Student: The target is a lipoprotein from Flavobacteriaceae.

Its sequence is: MKKVILILFLSLSISSCLDDDNPNYQFKLLTIDKAITPESFTYGKVDTITVHYTLPNSCHEYNDLYYKQQDTVRIVAIRAKENLGITCNQSTIKKQHSIPIRVSQKKTYLFKFWKGKDKDGKDTYEEVKVPVIVKDK

The starting minibinder is: QEISKKILDIFYDFKRSIFMEELTPLEVAKYALKNIEDNENIKEYAKKKGMSLEEFRELMEKIYEYFKSQ

In silico complex, binder last:
């Protein structure tokens, strides 16, 4: 009876190799408008940070997170999918995304929320530190 | 306790899609069960995979029980 889990998602895996692939989209990193973090994490617990971002027009939709771990640093951006094959409504849409984090280090987390590139093409960030409380029990 | 490979494959795809830190499978299932009604990311994942929220909850419950028994 669990046919719904099986679903038919395998039936399409090969057809994407044909020339019926639609090249009328691209991926685009979106900046983080703001982030909400707790004052601190507790080691060994799961906590949540929330990022706010903006879809620039109706042709964009959330695809996934850009989330890179480098030691104590976490680099965060939104990757959107942009439909190139339609006319876009120029309405912006504000969105948010909640990121569950297992606190797996005892050192302070440094989050770098991407703010785009400067005039020299260098990435810029809003940096937020979240200290970690280690409980004895 | 026994769990199908297909259920595990869906679960690990879900884990990779939503959870960016190294949560344990038990932590992922527990988080999903707690937040399924209020978390847009989880609801969007279930919808994208053609699952009702009830079906997704049942899958997460099977995952939870499997890993809790380990």
């Amino acid at each position: 009876m669990k046919k719904v889990i099986l679903i038919l998602f395998l039936s399409l895996s090969i057809s994407s190799c044909l020339d019926d692939d639609n090249p009328n989209y691209q991926f685009k990193l979106l900046t983080i408008d703001k982030a909400i973090t707790p004052e601190s994490f507790t080691y060994g617990k799961v906590d949540t940070i929330t990022v706010h971002y903006t879809l620039p027009n109706s042709c964009h939709e959330y695809n996934d997170l850009y989330y890179k771990q480098q030691d104590t640093v976490r680099i965060v951006a939104i990757r959107a999918k942009e439909n190139l094959g339609i006319t876009c409504n120029q309405s912006t849409i504000k969105k948010q995304h909640s990121i569950p984090i297992r606190v797996s280090q005892k050192k302070t987390y440094l989050f770098k929320f991407w703010k785009g590139k400067d005039k020299d093409g260098k990435d810029t960030y809003e940096e937020v530190k979240v200290p970690v409380i280690v409980k004895d029990k | 306790q026994e769990i199908s490979k297909k259920i595990l494959d869906i679960f690990y795809d879900f884990k990779r899609s939503i959870f960016m830190e190294e949560l344990t499978p038990l932590e992922v299932a527990k988080y999903a069960l707690k937040n399924i009604e209020d978390n847009e990311n989880i609801k969007e994942y279930a919808k994208k995979k053609g699952m009702s929220l009830e079906e997704f909850r049942e899958l997460m419950e099977k995952i939870y029980e499997y890993f809790k028994s380990q």

Tutor: All structures and outcomes here are computed, with designs compared by interface scores rather than by experiment.

Student: What does L23D+E27D+Y31L do to the binder?

Tutor: This candidate is inferior by the score, so the start remains the parent sequence. The substitutions put a charge in a loop and shrink two side chains on helix 2. Neither design has a reliable placement on the target, so contacts cannot explain the result.

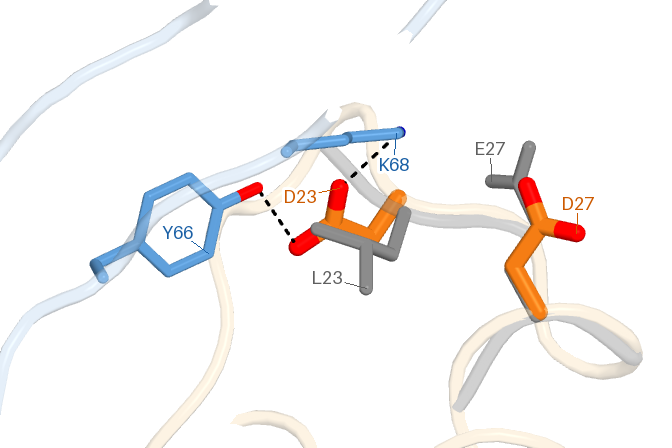
L23D and E27D near target Y66 and K68, with the old binder overlaid on the new pose, old side chains gray, new ones orange and target residues blue. These views use one predicted model apiece and draw its polar contacts as dashes; the text follows the consensus of the predictions, so the two can differ.

Student: And E21M+E22A+Y31F?

Tutor: It is predicted to bind more weakly and is dropped. The binder loses two loop acids and a hydroxyl on helix 2, and its position remains uncertain.

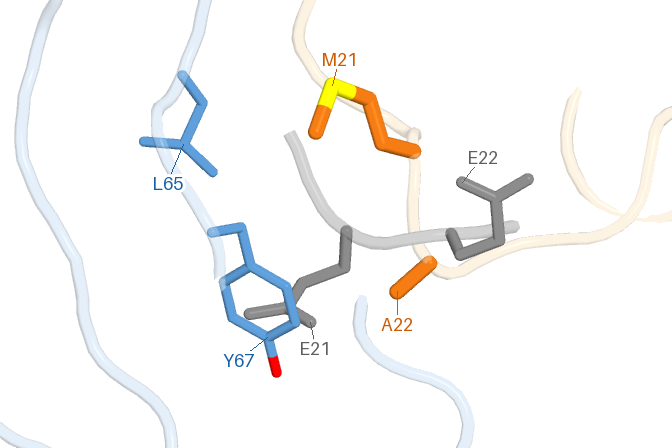
E21M and E22A near target L65 and Y67, with the old binder overlaid on the new pose.

Student: What about E21P+L23M+E27D?

Tutor: This one is far superior by the score and becomes the parent sequence. The binder now has a defined pose. In its loop, P21 rests against target Y67, and M23 lies among target V46, P100, I101 and R102. On helix 2, D27 forms a salt bridge with target R102. Flexible methionine plausibly suits that largely nonpolar patch, and proline may stiffen the loop, but no substitution can take the credit alone.

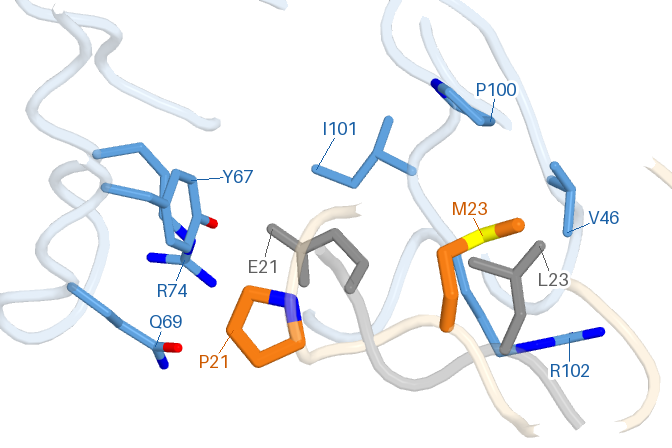
L23M and E21P with target V46, Y67, P100, I101 and R102.

Student: How does S17T+E58A fare?

Tutor: It is predicted to bind more tightly, and both substitutions are kept. On helix 1, T17 retains serine's backbone hydrogen bond to target Y62, gives up a bond to the backbone of target N63, and now presses against Y62. The added methyl group may improve the fit, although A58 on helix 4, with no lasting target contact, could contribute indirectly.

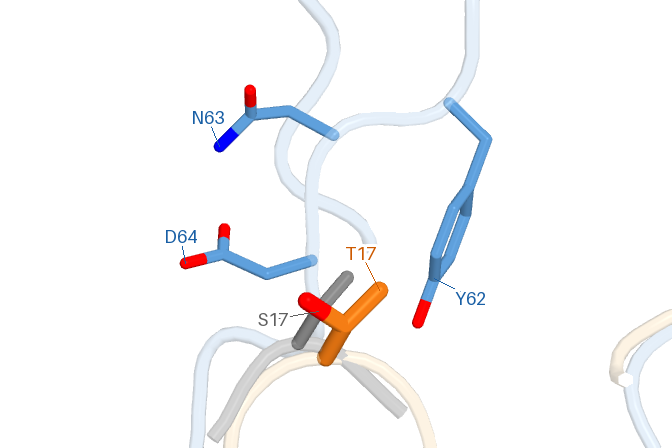
S17T beside target Y62, N63 and D64.

Student: What happens with D27N+N41D+K48Q?

Tutor: Predicted binding is much weaker, so the parent sequence stays. There, binder D27 pairs with target R102, while on helix 3, K48 pairs with target E61 and N41 hydrogen-bonds to target H97 and the backbone of Q96 and S98. The candidate cannot be placed reliably. Neutralizing those charges and removing the amide's hydrogen bond donor could each be responsible.

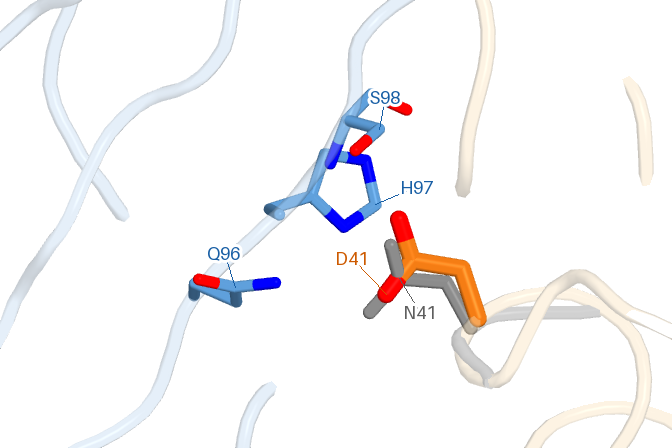
N41D overlaid on the earlier pose, near target Q96, H97 and S98.

Student: And E22D alone?

Tutor: By the score it is inferior, and E22 stays. Either acid in this loop position forms a salt bridge with target R74 and touches target I101 and S104. Aspartate even adds contact with target R102 and a hydrogen bond to S104, so the contacts do not account for the decline.

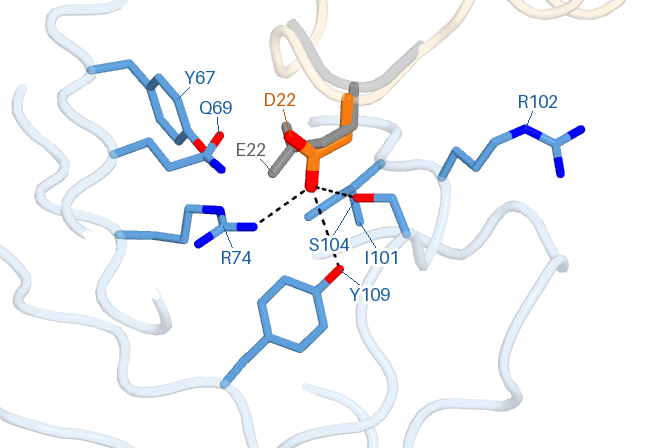
E22D with target R74, I101, R102 and S104.

Student: What does M23K do?

Tutor: It is predicted to bind far more weakly and is rejected. Binder M23 nestles against target V46, P100, I101 and R102, whereas lysine leaves no dependable pose. A positive charge is probably unwelcome among nonpolar groups and next to an arginine.

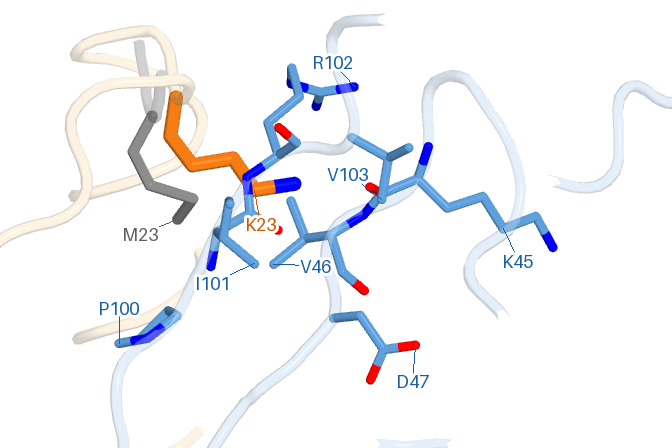
M23K overlaid on the earlier pose, near target V46, P100, I101 and R102.

Student: How about E22P?

Tutor: That is far inferior by the score and is not kept. The acid that pairs with target R74 is gone, and the pose becomes uncertain. Proline also restricts the backbone and removes its NH, so the trouble may be loop shape more than lost charge.

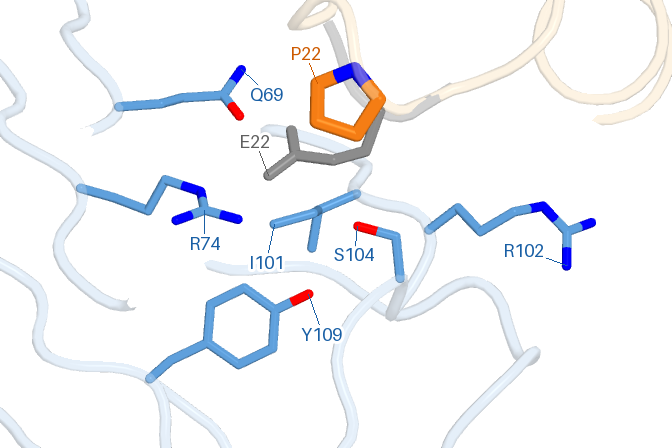
E22P overlaid on the earlier pose, near target R74, I101 and S104.

Student: And M20R+D27A+Y31S?

Tutor: Much weaker binding is predicted, and the parent sequence stands. Its M20 touches target I49, I99 and I101 and shares a backbone hydrogen bond with target P100. Its Y31 also leans on P100, and its D27 pairs with target R102. The candidate has no convincing placement, perhaps because it brings charge to a nonpolar surface while removing a ring and a salt bridge.

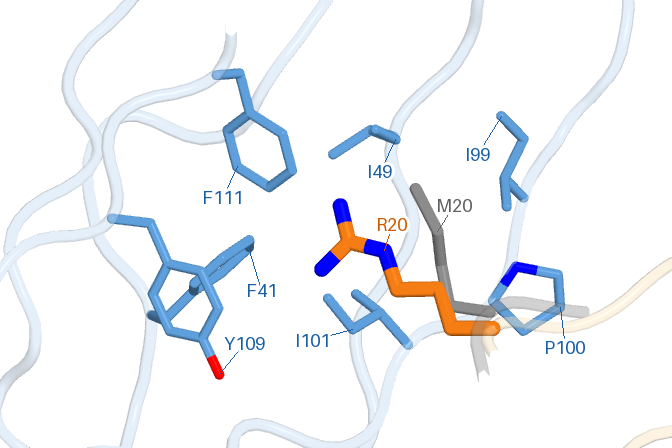
M20R overlaid on the earlier pose, near target I49, I99, P100 and I101.

Student: What comes of N41Q?

Tutor: It is superior by the score and is carried forward. Binder Q41 keeps contact with target H97 and the bond to the backbone of target S98, and now lies against S98 too. Hydrogen bonds to target Q96 and H97 disappear, as does the salt bridge from binder E44 to target K95. The longer amide may fit this strand better, though the contacts alone do not make the gain obvious.

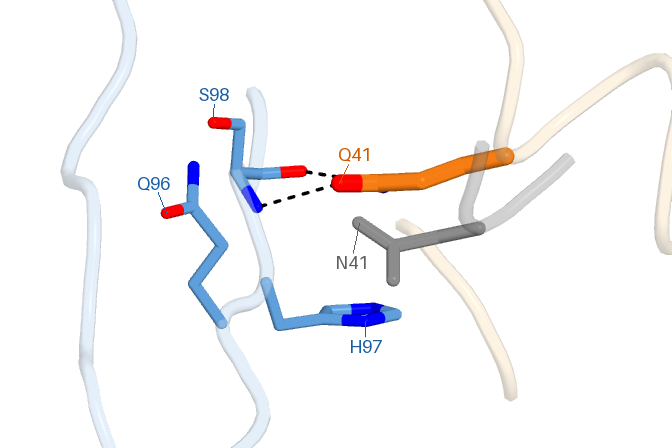
N41Q beside target Q96, H97 and S98.

Student: What about I18F+E22P?

Tutor: This candidate is far inferior by the score and is discarded. On helix 1, F18 meets target H97, which isoleucine only grazes. But binder P22 touches only target Y67, losing glutamate's hydrogen bond to it, the salt bridge with target R74, and contacts with target I101, R102 and S104. Proline is the likelier culprit, given its effect alone.

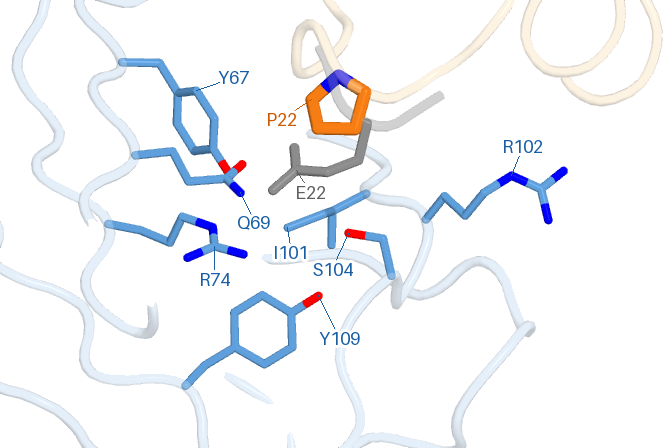
E22P with target Y67, R74, I101, R102 and S104.

Student: And I18Q+M20S?

Tutor: Tighter binding is predicted, making this the parent sequence. Binder Q18 gains a backbone hydrogen bond to target H97. Binder S20 covers less surface than methionine, but keeps the backbone pairing with target P100 and adds a hydroxyl bond to that backbone. Binder Q41 regains its bond to target H97, and binder E44 its bridge to target K95. The polar gains may outweigh the lost packing, though the two substitutions cannot be separated.

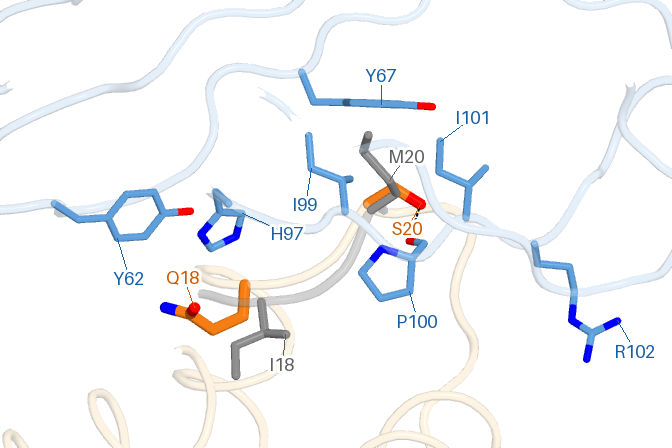
M20S and I18Q with target Y62, Y67, H97, P100 and I101.

Student: How does R16K compare?

Tutor: It is about level by the score, so R16 stays on helix 1. Arginine forms a salt bridge with target D64, while lysine finds no steady partner. That bridge seems to contribute little.

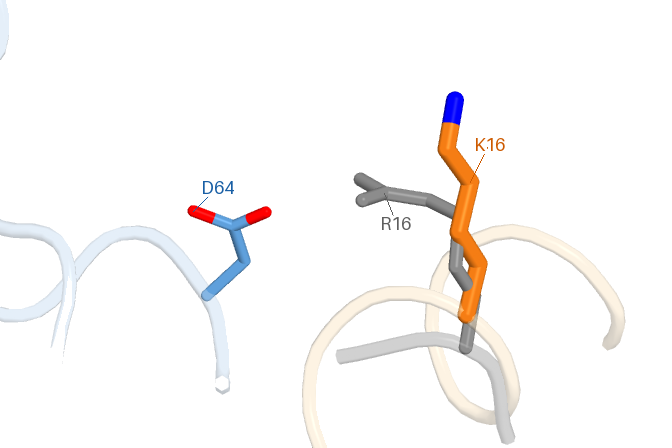
R16K near target D64.

Student: What of F19Y+P21A+E22K?

Tutor: It is predicted to bind much more weakly and is set aside. In the parent loop, F19 touches target P100, P21 touches target Y67, and E22 pairs with target R74. The candidate has no trustworthy pose. A looser loop, an added hydroxyl or the reversed charge could contribute.

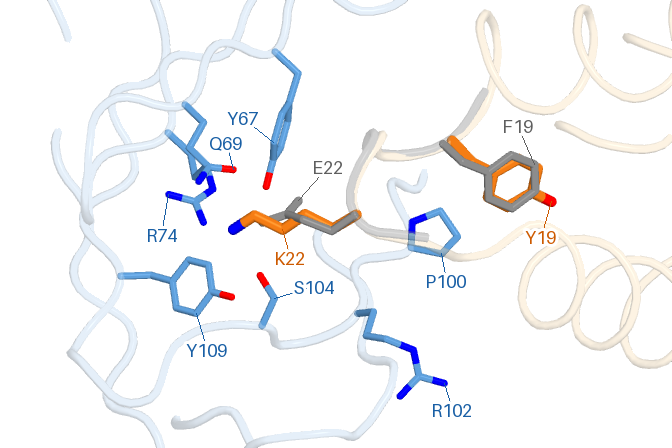
E22K and F19Y overlaid on the earlier pose, near target Y67, R74 and P100.

Student: And Y12K+Y31W+A32S?

Tutor: The candidate is superior by the score, and all three substitutions are kept. Like tyrosine, binder W31 rests on target P100, but it also reaches target S98 and hydrogen-bonds to target T48. Its larger ring and NH donor offer a plausible explanation. Binder positions 12 and 32 make no persistent target contact before or after, though indirect effects remain possible.

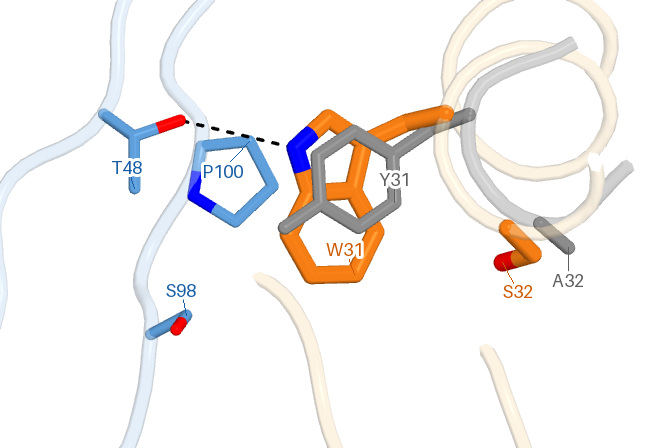
Y31W and A32S with target T48, S98 and P100.

Student: What does Q18S+K48H give?

Tutor: Predicted binding is essentially unchanged, and so the parent sequence stays. Binder S18 loses glutamine's packing against target Y62 and H97 but keeps the backbone bond to H97. Binder H48 only brushes target E61, where lysine forms a salt bridge. Neither original side chain appears essential.

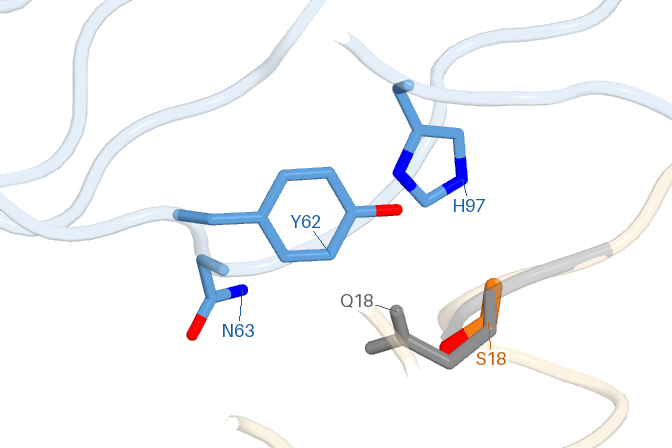
Q18S near target Y62, N63 and H97.

Student: How about E22S?

Tutor: It roughly ties by the score and is not adopted. Serine gives up the salt bridge with target R74 and the hydrogen bond to target Y67, bonding instead to the backbone of target R102. This exchange suggests that the position does not require an acid.

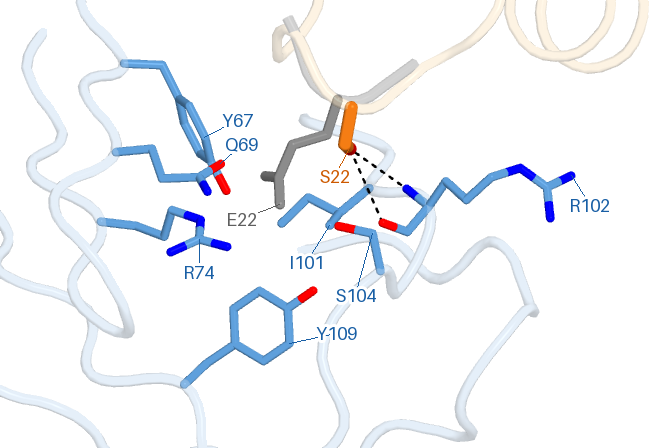
E22S with target Y67, Q69, R74 and R102.

Student: And F19L+E22R?

Tutor: Similar binding is predicted, so the parent sequence is retained. Binder L19 touches target P100 as phenylalanine does. Binder R22 replaces the salt bridge with a like charge near target R74, but hydrogen-bonds to target Q69, which may compensate. Charge reversal alone is therefore a doubtful explanation for the earlier candidate containing E22K.

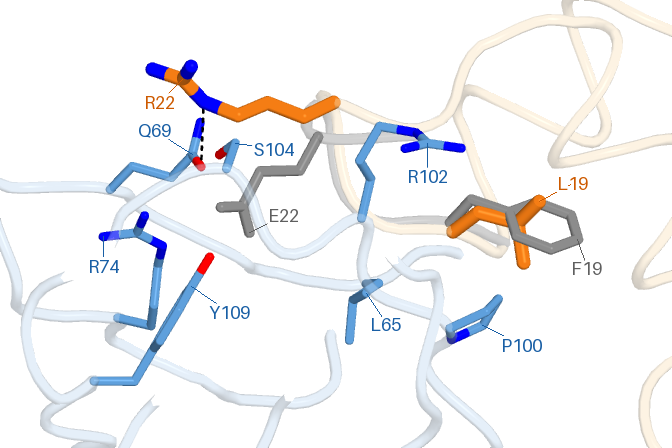
E22R and F19L with target Q69, R74 and P100.

Student: What happens with Q18K+E44Q+K48V?

Tutor: It is far inferior by the score and is rejected. Binder K18 keeps glutamine's contacts, but helix 3 loses its salt bridges to target K95 and E61, and binder N39 loses a hydrogen bond to target S98. Each bridge disappears in an earlier candidate without a net penalty, so losing both may be what hurts. The new charge at binder position 18 could also matter.

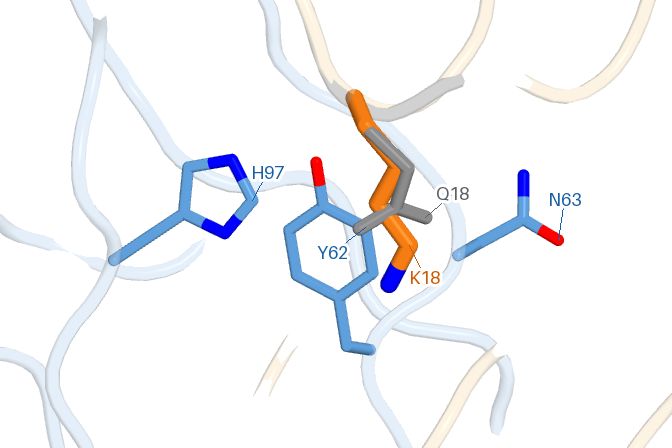
Q18K near target Y62, N63 and H97.

Student: Which design is best overall?

Tutor: The one that combines E21P+L23M+E27D, S17T+E58A, N41Q, I18Q+M20S and Y12K+Y31W+A32S. It is predicted to bind far more tightly than the start.

Its sequence is: QEISKKILDIFKDFKRTQFSPEMTPLDVAKWSLKNIEDNEQIKEYAKKKGMSLEEFRALMEKIYEYFKSQ

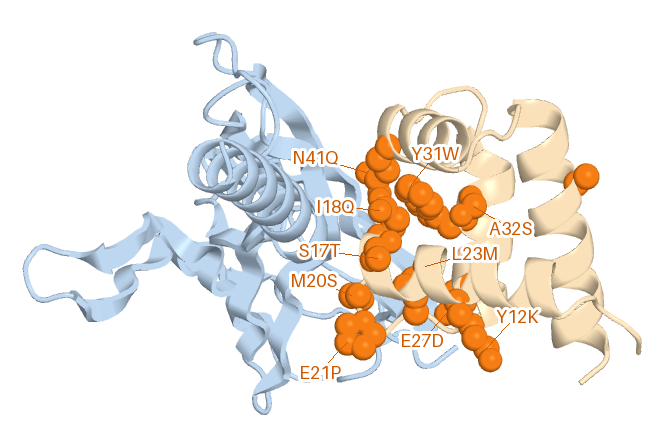
The final complex, with the target pale blue, the binder pale orange and side chains that differ from the start as orange spheres.

Student: What does this target want from a binder?

Tutor: The predictions favor nonpolar cover for the target strands around V46, P100 and I101, with binder M23 the best-supported single choice. Around it, they favor binder P21 against target Y67, an acid at 27 facing target R102, and a large aromatic at 31 over target P100, although each of these arrives with other substitutions. Either phenylalanine or leucine appears to serve at binder position 19.

They also favor neutral polar residues along the strands: binder T17 at target Y62, Q18 at target H97, S20 near target Y67, and Q41 at target H97 and S98. Binder E44 and K48 add complementary charges for target K95 and E61.

The predictions argue against lysine at binder position 23, against proline or, less strongly, aspartate at the otherwise tolerant 22, and more tentatively against removing the acid at 27 or both helix 3 salt bridges together.